Interviewer: How does an antibody grip a surface where aspartates crowd around small hydrophobic patches? That is the problem posed by this site on a TfoX/Sxy family protein from Rhodobacterales.

The target sequence is: MSLSDGDIAFAVDLFADLGALTTRKMFGGMCLYHDGTVFALQSSDGRLYLKTKDPIGLFDSQTDQFHNMPYYAVPEDLLDDPDAACAAARTALMALA

The starting antibody Fv is: VH: QVQLVQSGAEVKKPGSSVKVSCKASGGSINKIAISWVRQAPGQGLEWMGWIMQIYGKKNYAQKFQGRVIITADESSNTAYMELNSLKSEDTAVYYCAKRPSRSELGLPDIYGGAFAIWGQGTMVTVSS VL: DIVLTQTPLSLPVSLGDQASISCRSSQSLVYYLGIIALHWYLQKPGQSPKLLIYKVSNRASGVPDRFSGSGSGTDFTLKISRVEAEDLGVYFCSQKNQGSPLTFGAGTKLELK

Modelled complex:
Amino acid sequence: MSLSDGDIAFAVDLFADLGALTTRKMFGGMCLYHDGTVFALQSSDGRLYLKTKDPIGLFDSQTDQFHNMPYYAVPEDLLDDPDAACAAARTALMALA
Amino acid sequence: QVQLVQSGAEVKKPGSSVKVSCKASGGSINKIAISWVRQAPGQGLEWMGWIMQIYGKKNYAQKFQGRVIITADESSNTAYMELNSLKSEDTAVYYCAKRPSRSELGLPDIYGGAFAIWGQGTMVTVSS
Amino acid sequence: DIVLTQTPLSLPVSLGDQASISCRSSQSLVYYLGIIALHWYLQKPGQSPKLLIYKVSNRASGVPDRFSGSGSGTDFTLKISRVEAEDLGVYFCSQKNQGSPLTFGAGTKLELK
């Protein structure tokens, strides 16, 4: 599978309020950066993950992990709630700093 | 401001299907999550699912998974909810509804499942 | 699923009265980031619901300041300081909690004595 234009647009639009977004495509997937710091991963099936060492602290749930990397799936509750999704991303970014 | 106008009332037999439309005016629904909520007589409201058409994203409540199909058509600016294998307990008023946008209420805020704009409702009666 | 229990089911009032409506949840409400996503709607006869209060205590646009919401944990209250004729109808609470489906209370009918 590879990312559709709709998948990419969704990811960018969901996190747009963070500002200073850049993206880098991988084979089939994409990483999102804020001010040069990677904070999110979109896998080839379009699923979104946030980079965090503490998914339970961030999401109050052990969501699906992307392979064995410190990326955990964004809960479905947040996919139609961009202000909440951005707040979660800011929290994750602050913990990485 | 977006306005949502729904199709008219329907009477259906058990085992059949219904498809309710929700036409938007005053804005495109392509980037808008359109949700479906029903209200059975004497019962509370029940969330069914949502669609964001331009992104190809949908989400269904587990209770309705396998029976509900939510779609949208960009050219007519209309969302649809189809409920299959109807039973008498599916008798309800069906609403489409829209969550607040960042710009719509004048403040960026987390609205967590709130619905700001509702269609007028579509009564679906399922009887033998 | 989280059950929201509203009391009373019917609340007869005179115009100018203060009214108080309770919504109790079957468990503590937590959305993401410490937010309590408990909302209130008014549904007038023959109409769809209209959002009054979101996140416990925030008035939606155009809602008069005679409406106020409060609560925490499992207990939430909607108050109307001076009931007007346009306030009559059925009030619903709703909730969104993390990992749980969105649910609604059964409603409280505010009606004239």

Designer: The acids need polar partners, while the patches need side chains that fit them. Every structure and effect here is computed, and none is measured. Numbering runs sequentially along each chain, without an antibody scheme. Each design is compared with the reference, the best one so far.

Interviewer: Is the antibody a worse binder after heavy-chain K57G?

Designer: Yes, it is predicted to bind worse. Lys57, in CDR-H2, rests against target Phe10. Glycine has no side chain to cover that ring, which may explain the loss, but the variant's pose is too uncertain to say.

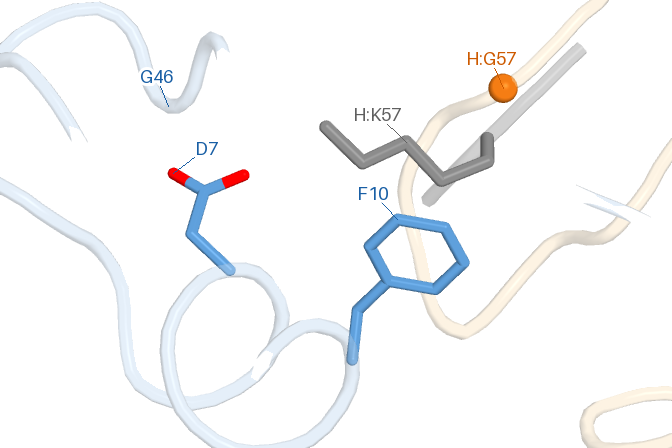
Heavy-chain K57G laid onto the earlier pose near target Asp7 and Phe10, with the old side chain gray, the new one orange and target residues blue. These views use one predicted model apiece and draw its polar contacts as dashes; some don't hold up in repeat predictions, and the text doesn't count them.

Interviewer: Is the light-chain Q98L variant going to bind worse?

Designer: No, better, by prediction. Gln98, in CDR-L3, hydrogen-bonds to target Asp60, whereas leucine lies against target Asp77 and Leu78. Light-chain Tyr31 gains contact with both of those, and light-chain Tyr32 trades target Pro75 and Asp77 for a hydrogen bond to the Leu58 backbone. Covering a hydrophobic patch seems worth more than the old polar contact. This becomes the reference.

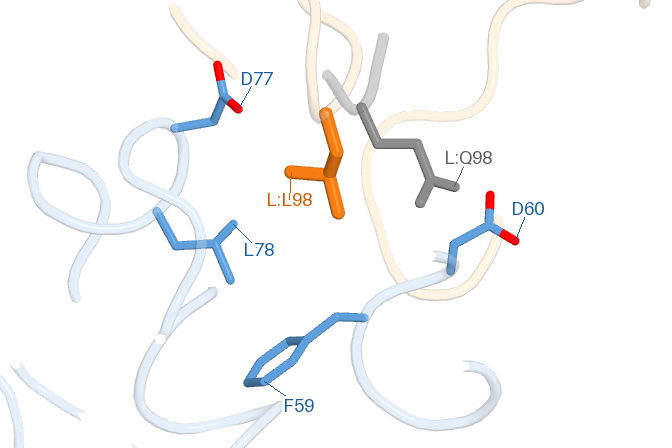
Light-chain Q98L with target Phe59, Asp60, Asp77 and Leu78.

Interviewer: Could heavy-chain I110G weaken the interaction?

Designer: Yes, the prediction is that it does. Ile110, in CDR-H3, sits on target Asp83 and Ala84, while glycine only grazes Asp81 and Asp83. The salt bridge from heavy-chain Lys31 to target Asp13 also goes. Removing the side chain probably leaves the helix face uncovered.

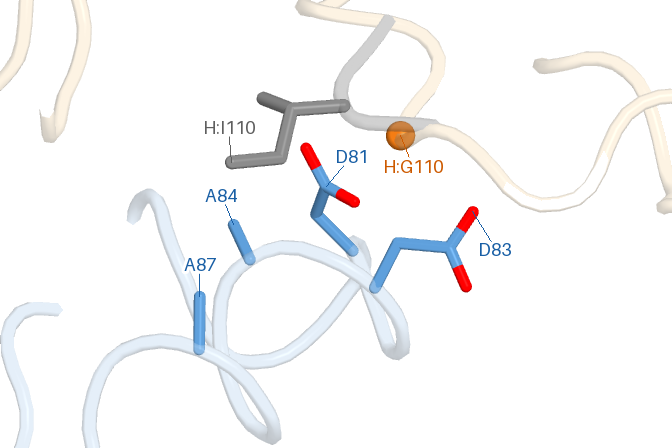
Heavy-chain I110G with target Asp81, Asp83, Ala84 and Ala87.

Interviewer: Does light-chain Y32R weaken or strengthen binding?

Designer: It weakens predicted binding greatly. Tyr32, in CDR-L1, covers target Ala84, Ala87 and Ala88 and bonds to the Leu58 backbone. The arginine variant has no reliable pose. My inference is that this nonpolar spot suits a charge poorly, however acidic the wider surface is.

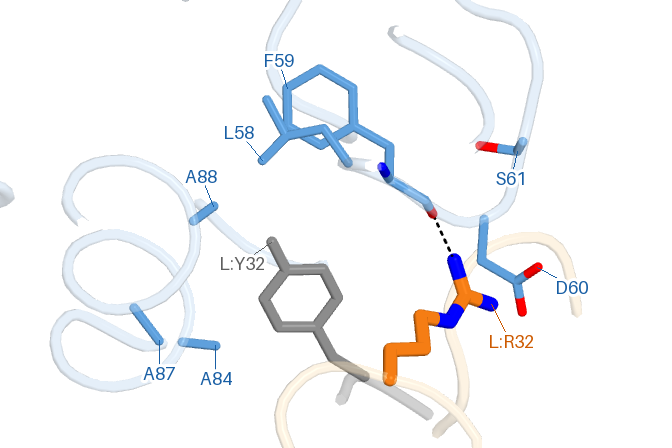
Light-chain Y32R with target Leu58, Phe59, Asp60, Ala84, Ala87 and Ala88.

Interviewer: What about heavy-chain G112D? Is it worth it?

Designer: Probably not, as binding is predicted to fall sharply. The backbone of Gly112, in CDR-H3, hydrogen-bonds to target Asp81. No trustworthy pose emerges with aspartate, but extra bulk and a negative charge beside another acid are plausible causes.

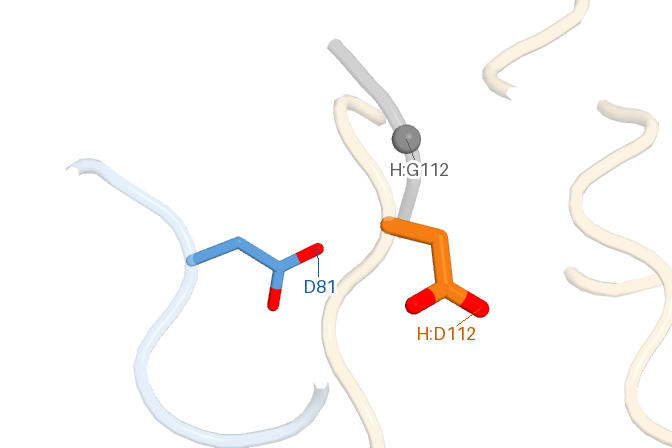
Heavy-chain G112D with target Asp81.

Interviewer: In deciding what to keep, should we expect heavy-chain K57L to bind worse?

Designer: Yes, the prediction is far worse than the reference. Leucine still touches target Phe10, but the pose shifts. Heavy-chain Lys31 loses target Asp13, heavy-chain Met52 loses Asp80, and light-chain Tyr31 loses its bond to the Asp77 backbone. With glycine also worse, I infer that lysine's reach or charge matters beyond covering the ring.

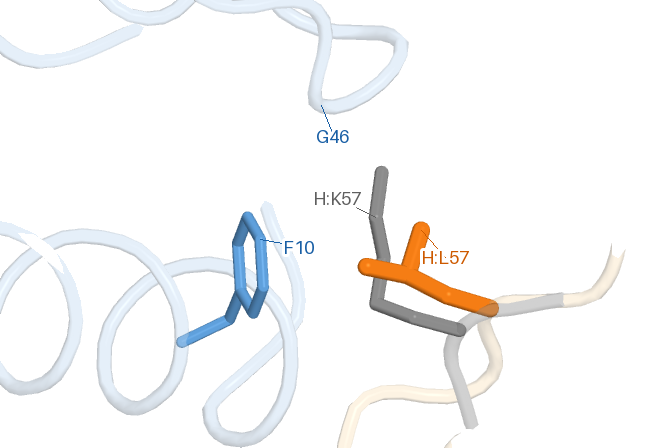
Heavy-chain K57L with target Phe10 and Gly46.

Interviewer: Does heavy-chain W50M make it a worse binder?

Designer: Yes, it is modelled as worse. Trp50, in CDR-H2, spans target Leu79 and Asp80, and methionine reaches only Asp80. Light-chain Lys96 swaps a backbone hydrogen bond for a salt bridge at target Asp77, while light-chain Tyr31 loses Leu78 and heavy-chain Lys31 loses Asp13. The broad, rigid ring probably supports this loop better than a flexible chain.

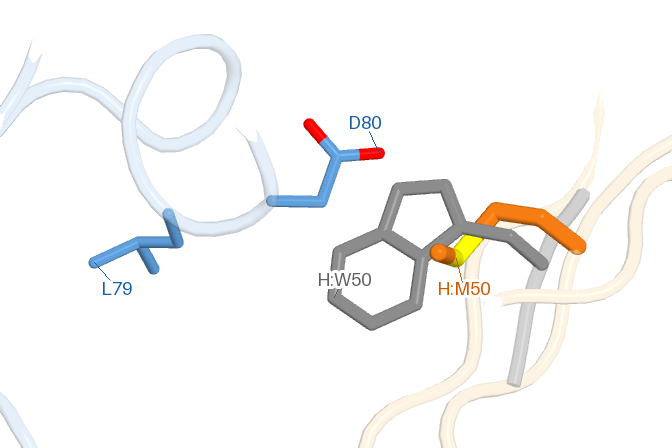
Heavy-chain W50M with target Leu79 and Asp80.

Interviewer: Will the light-chain L33M variant bind worse?

Designer: No, about equally in the prediction. Leu33, in CDR-L1, only brushes target Ala87 and Thr91, and methionine settles against Ala87. Exchanging similarly sized hydrophobic residues appears to matter little, so leucine stays.

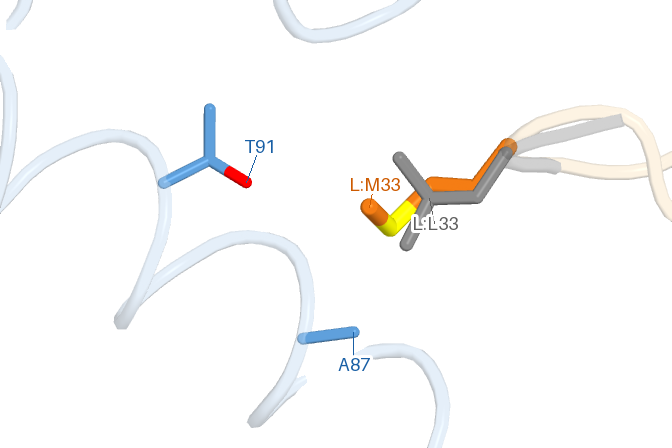
Light-chain L33M with target Ala87 and Thr91.

Interviewer: Could light-chain Y32V weaken the interaction?

Designer: Unlikely, as it is predicted to strengthen it. Valine gives up tyrosine's bond to the target Leu58 backbone and its hold on Ala87 and Ala88, nestling against Leu78 and Ala84. Its neighbours move in: light-chain Val30 meets target Asp60, and light-chain Leu33 meets Leu58 and Ala87. A compact nonpolar residue seems to let the whole loop sit better, even though light-chain Tyr31 and heavy-chain Asp109 lose hydrogen bonds. The reference now carries Q98L and Y32V.

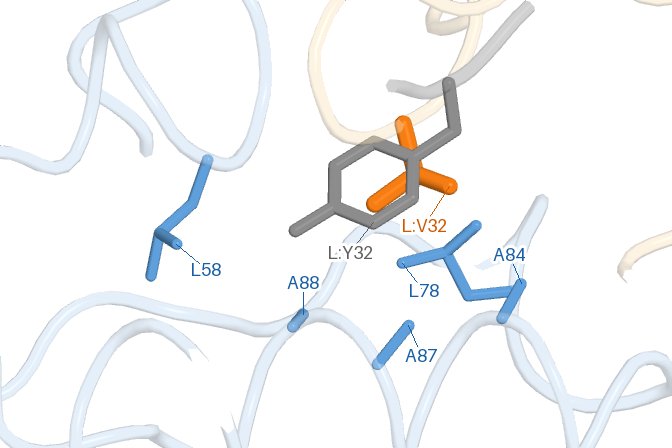
Light-chain Y32V with target Leu58, Leu78, Ala84, Ala87 and Ala88.

Interviewer: Which way does heavy-chain Y55L move binding?

Designer: It causes a large predicted drop. Tyr55, in CDR-H2, lies across target Ala9, Phe10 and Asp13 and hydrogen-bonds to Asp13. Leucine touches Phe10 and Leu79 but has no hydroxyl to offer. Heavy-chain Lys31 and Lys57 also lose their salt bridges to target Asp13 and Asp7, suggesting that tyrosine helps position the antibody on this helix.

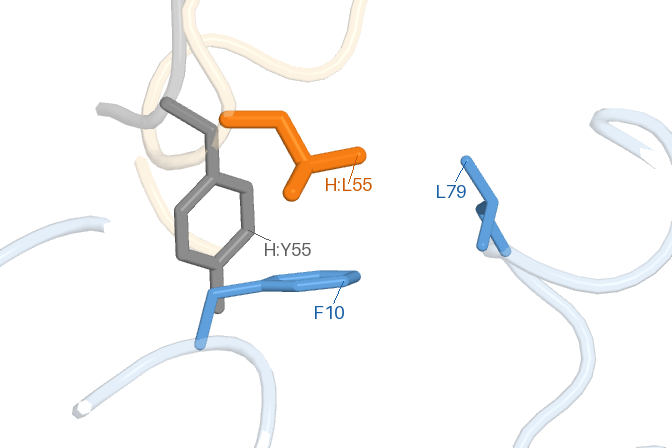
Heavy-chain Y55L, with the old binder laid onto the new pose, near target Phe10 and Leu79.

Interviewer: Is heavy-chain S101D worth making?

Designer: Not for binding, where no real change is expected. Neither serine nor aspartate at this CDR-H3 position keeps steady contact with the target, which is probably why the acid is tolerated. Light-chain Leu33 gains target Ala88 without evident benefit, and serine stays.

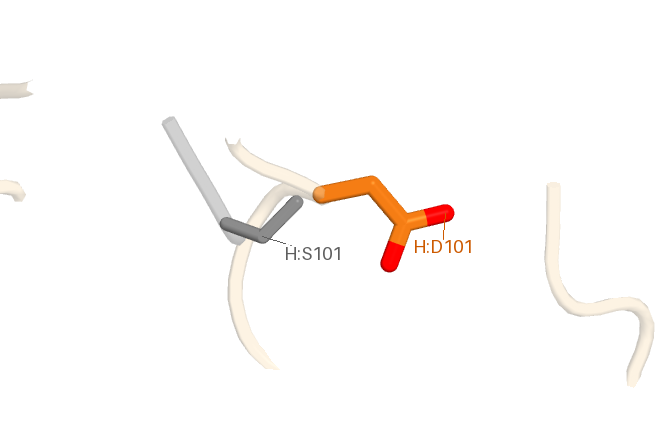
Heavy-chain S101D, with no target residue close enough to draw.

Interviewer: Should heavy-chain I110L bind worse than the reference?

Designer: Yes, far worse by prediction. Isoleucine now covers target Asp83, Ala84 and Ala87, and leucine misses Ala87. Heavy-chain Lys57 loses its bridge to target Asp7, though heavy-chain Arg102 and light-chain Leu33 gain contacts. Isoleucine's branching near the backbone may fit this helix especially well, but the contacts hardly explain so large a fall.

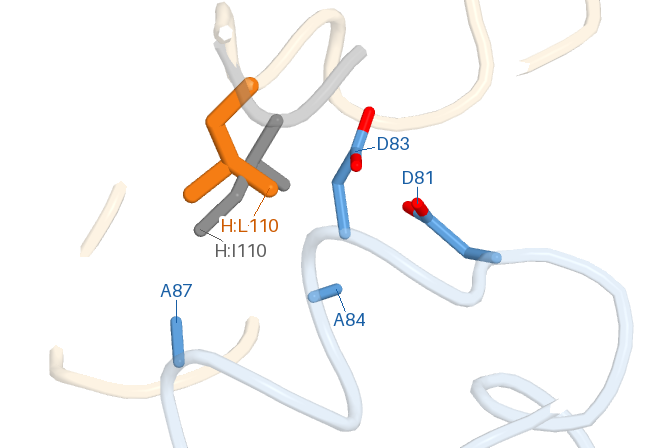
Heavy-chain I110L with target Asp81, Asp83, Ala84 and Ala87.

Interviewer: Is the present reference a worse binder with heavy-chain I110G?

Designer: Yes, it is again computed to be worse. Glycine merely skims target Asp81, Asp83 and Ala84, and heavy-chain Arg99 loses its salt bridge to Asp83. Leucine costs more than glycine, so shape seems to count as well as bulk.

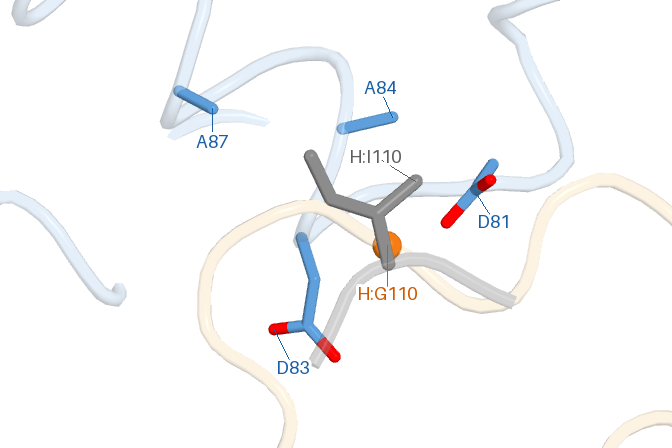
Heavy-chain I110G with target Asp81, Asp83, Ala84 and Ala87.

Interviewer: Is light-chain L33F going to bind worse?

Designer: Yes, much worse in the model. Leu33 now touches target Leu58, Ala87 and Thr91, and its backbone hydrogen-bonds to that of Leu58. Phenylalanine lies on Ala87, Ala88 and Thr91, abandoning Leu58. Light-chain Val30 loses target Asp60, and heavy-chain Arg99 loses its bridge to Asp83. The ring is probably too bulky where methionine, in the earlier reference, is tolerated.

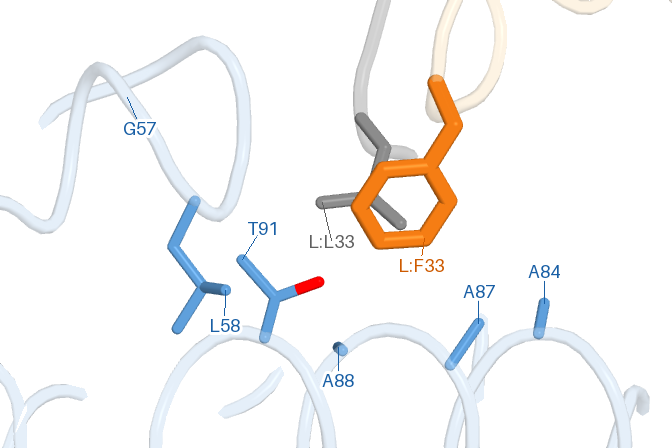
Light-chain L33F with target Gly57, Leu58, Ala84, Ala87, Ala88 and Thr91.

Interviewer: Might light-chain N97H weaken the interaction?

Designer: Unlikely, since predicted binding stays similar. Asparagine and histidine at this CDR-L3 position both make only glancing contact with target Asp77. Heavy-chain Ala33 gains target Asp80, while heavy-chain Arg99 loses its bridge to Asp83. The reference is unchanged.

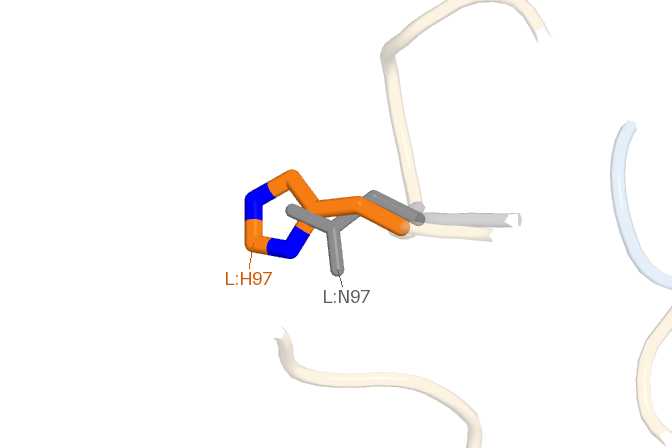
Light-chain N97H, with no target residue close enough to draw.

Interviewer: Does light-chain L98F strengthen binding or weaken it?

Designer: It weakens it, according to the prediction. Leu98 now fits against target Phe59, Pro75, Asp77 and Leu78. Phenylalanine keeps those and adds Asp60, and light-chain Tyr31 regains its bond to the target Asp77 backbone. These gains don't explain the decline, though the flat ring may fit less comfortably.

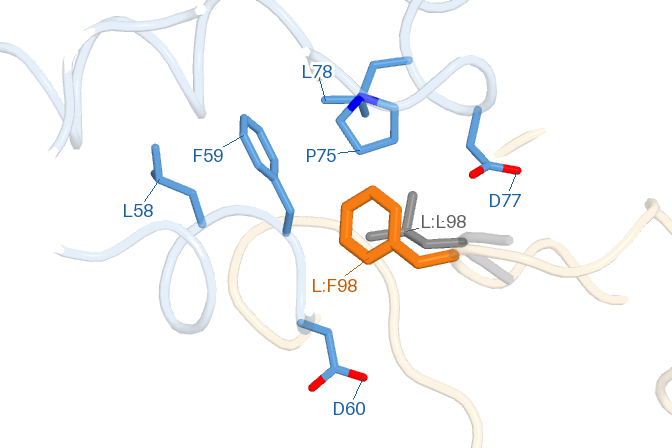
Light-chain L98F with target Leu58, Phe59, Asp60, Pro75, Asp77 and Leu78.

Interviewer: And heavy-chain R99Y, is that worthwhile?

Designer: Not for binding, which is expected to hold steady. Arg99, in CDR-H3, forms salt bridges with target Asp81 and Asp83. Tyrosine instead leans on Asp80 and hydrogen-bonds to it. Heavy-chain Trp50 loses target Leu79, Lys57 loses Asp7, and Gly112 loses its bond to Asp81. The new contact may compensate, so a charge seems optional here. Arginine stays.

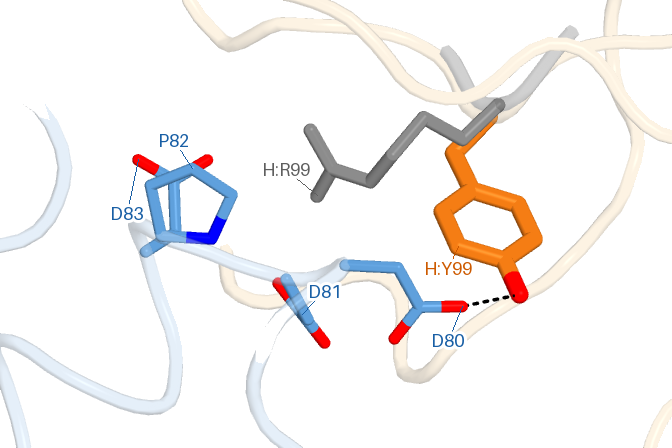
Heavy-chain R99Y with target Asp80, Asp81, Pro82 and Asp83.

Interviewer: Should we expect light-chain N97S to bind worse than the reference?

Designer: No, it is predicted to bind better, and it becomes the reference. Serine, like asparagine, scarcely reaches target Asp77, so the contacts offer no explanation. With histidine neutral, the smaller side chain may help the loop settle, but that is conjecture.

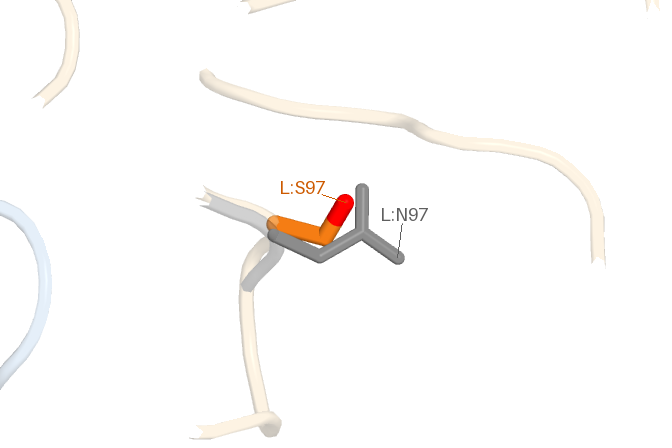
Light-chain N97S, with no target residue close enough to draw.

Interviewer: Which design is best overall?

Designer: The one with light-chain Q98L, Y32V and N97S. It is predicted to bind far better than the start, with a confidently modelled interface.

Its sequence is: VH: QVQLVQSGAEVKKPGSSVKVSCKASGGSINKIAISWVRQAPGQGLEWMGWIMQIYGKKNYAQKFQGRVIITADESSNTAYMELNSLKSEDTAVYYCAKRPSRSELGLPDIYGGAFAIWGQGTMVTVSS VL: DIVLTQTPLSLPVSLGDQASISCRSSQSLVYVLGIIALHWYLQKPGQSPKLLIYKVSNRASGVPDRFSGSGSGTDFTLKISRVEAEDLGVYFCSQKSLGSPLTFGAGTKLELK

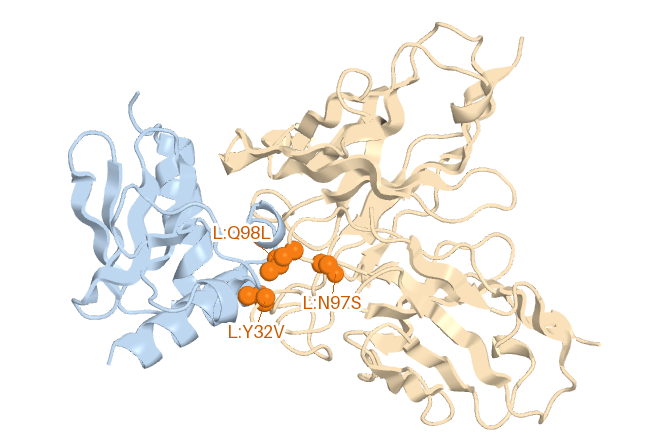
The final complex, with the target pale blue, the binder pale orange and side chains that differ from the start as orange spheres.

Interviewer: So what does this target want from a binder?

Designer: The predictions favor closely fitting aliphatic side chains on its nonpolar patches. That means light-chain Leu98 against target Phe59, Pro75 and Leu78, light-chain Val32 against Leu78 and Ala84, light-chain Leu33 beside Leu58, and heavy-chain Ile110 over Ala84 and Ala87. They also favor serine at light-chain 97.

Around target Phe10, they favor heavy-chain Tyr55 for its ring and hydroxyl, with heavy-chain Lys31 and Lys57 pairing with target Asp13 and Asp7. The acidic stretch from target Asp77 to Asp83 is met by light-chain Tyr31 and Lys96 and by heavy-chain Trp50, Arg102 and the Gly112 backbone.

They argue against phenylalanine at light-chain 33 or 98, arginine at light-chain 32, aspartate at heavy-chain 112, and trimming or reshaping heavy-chain 50, 55, 57 or 110. Even on so acidic a surface, the predicted gains come from small or medium uncharged side chains.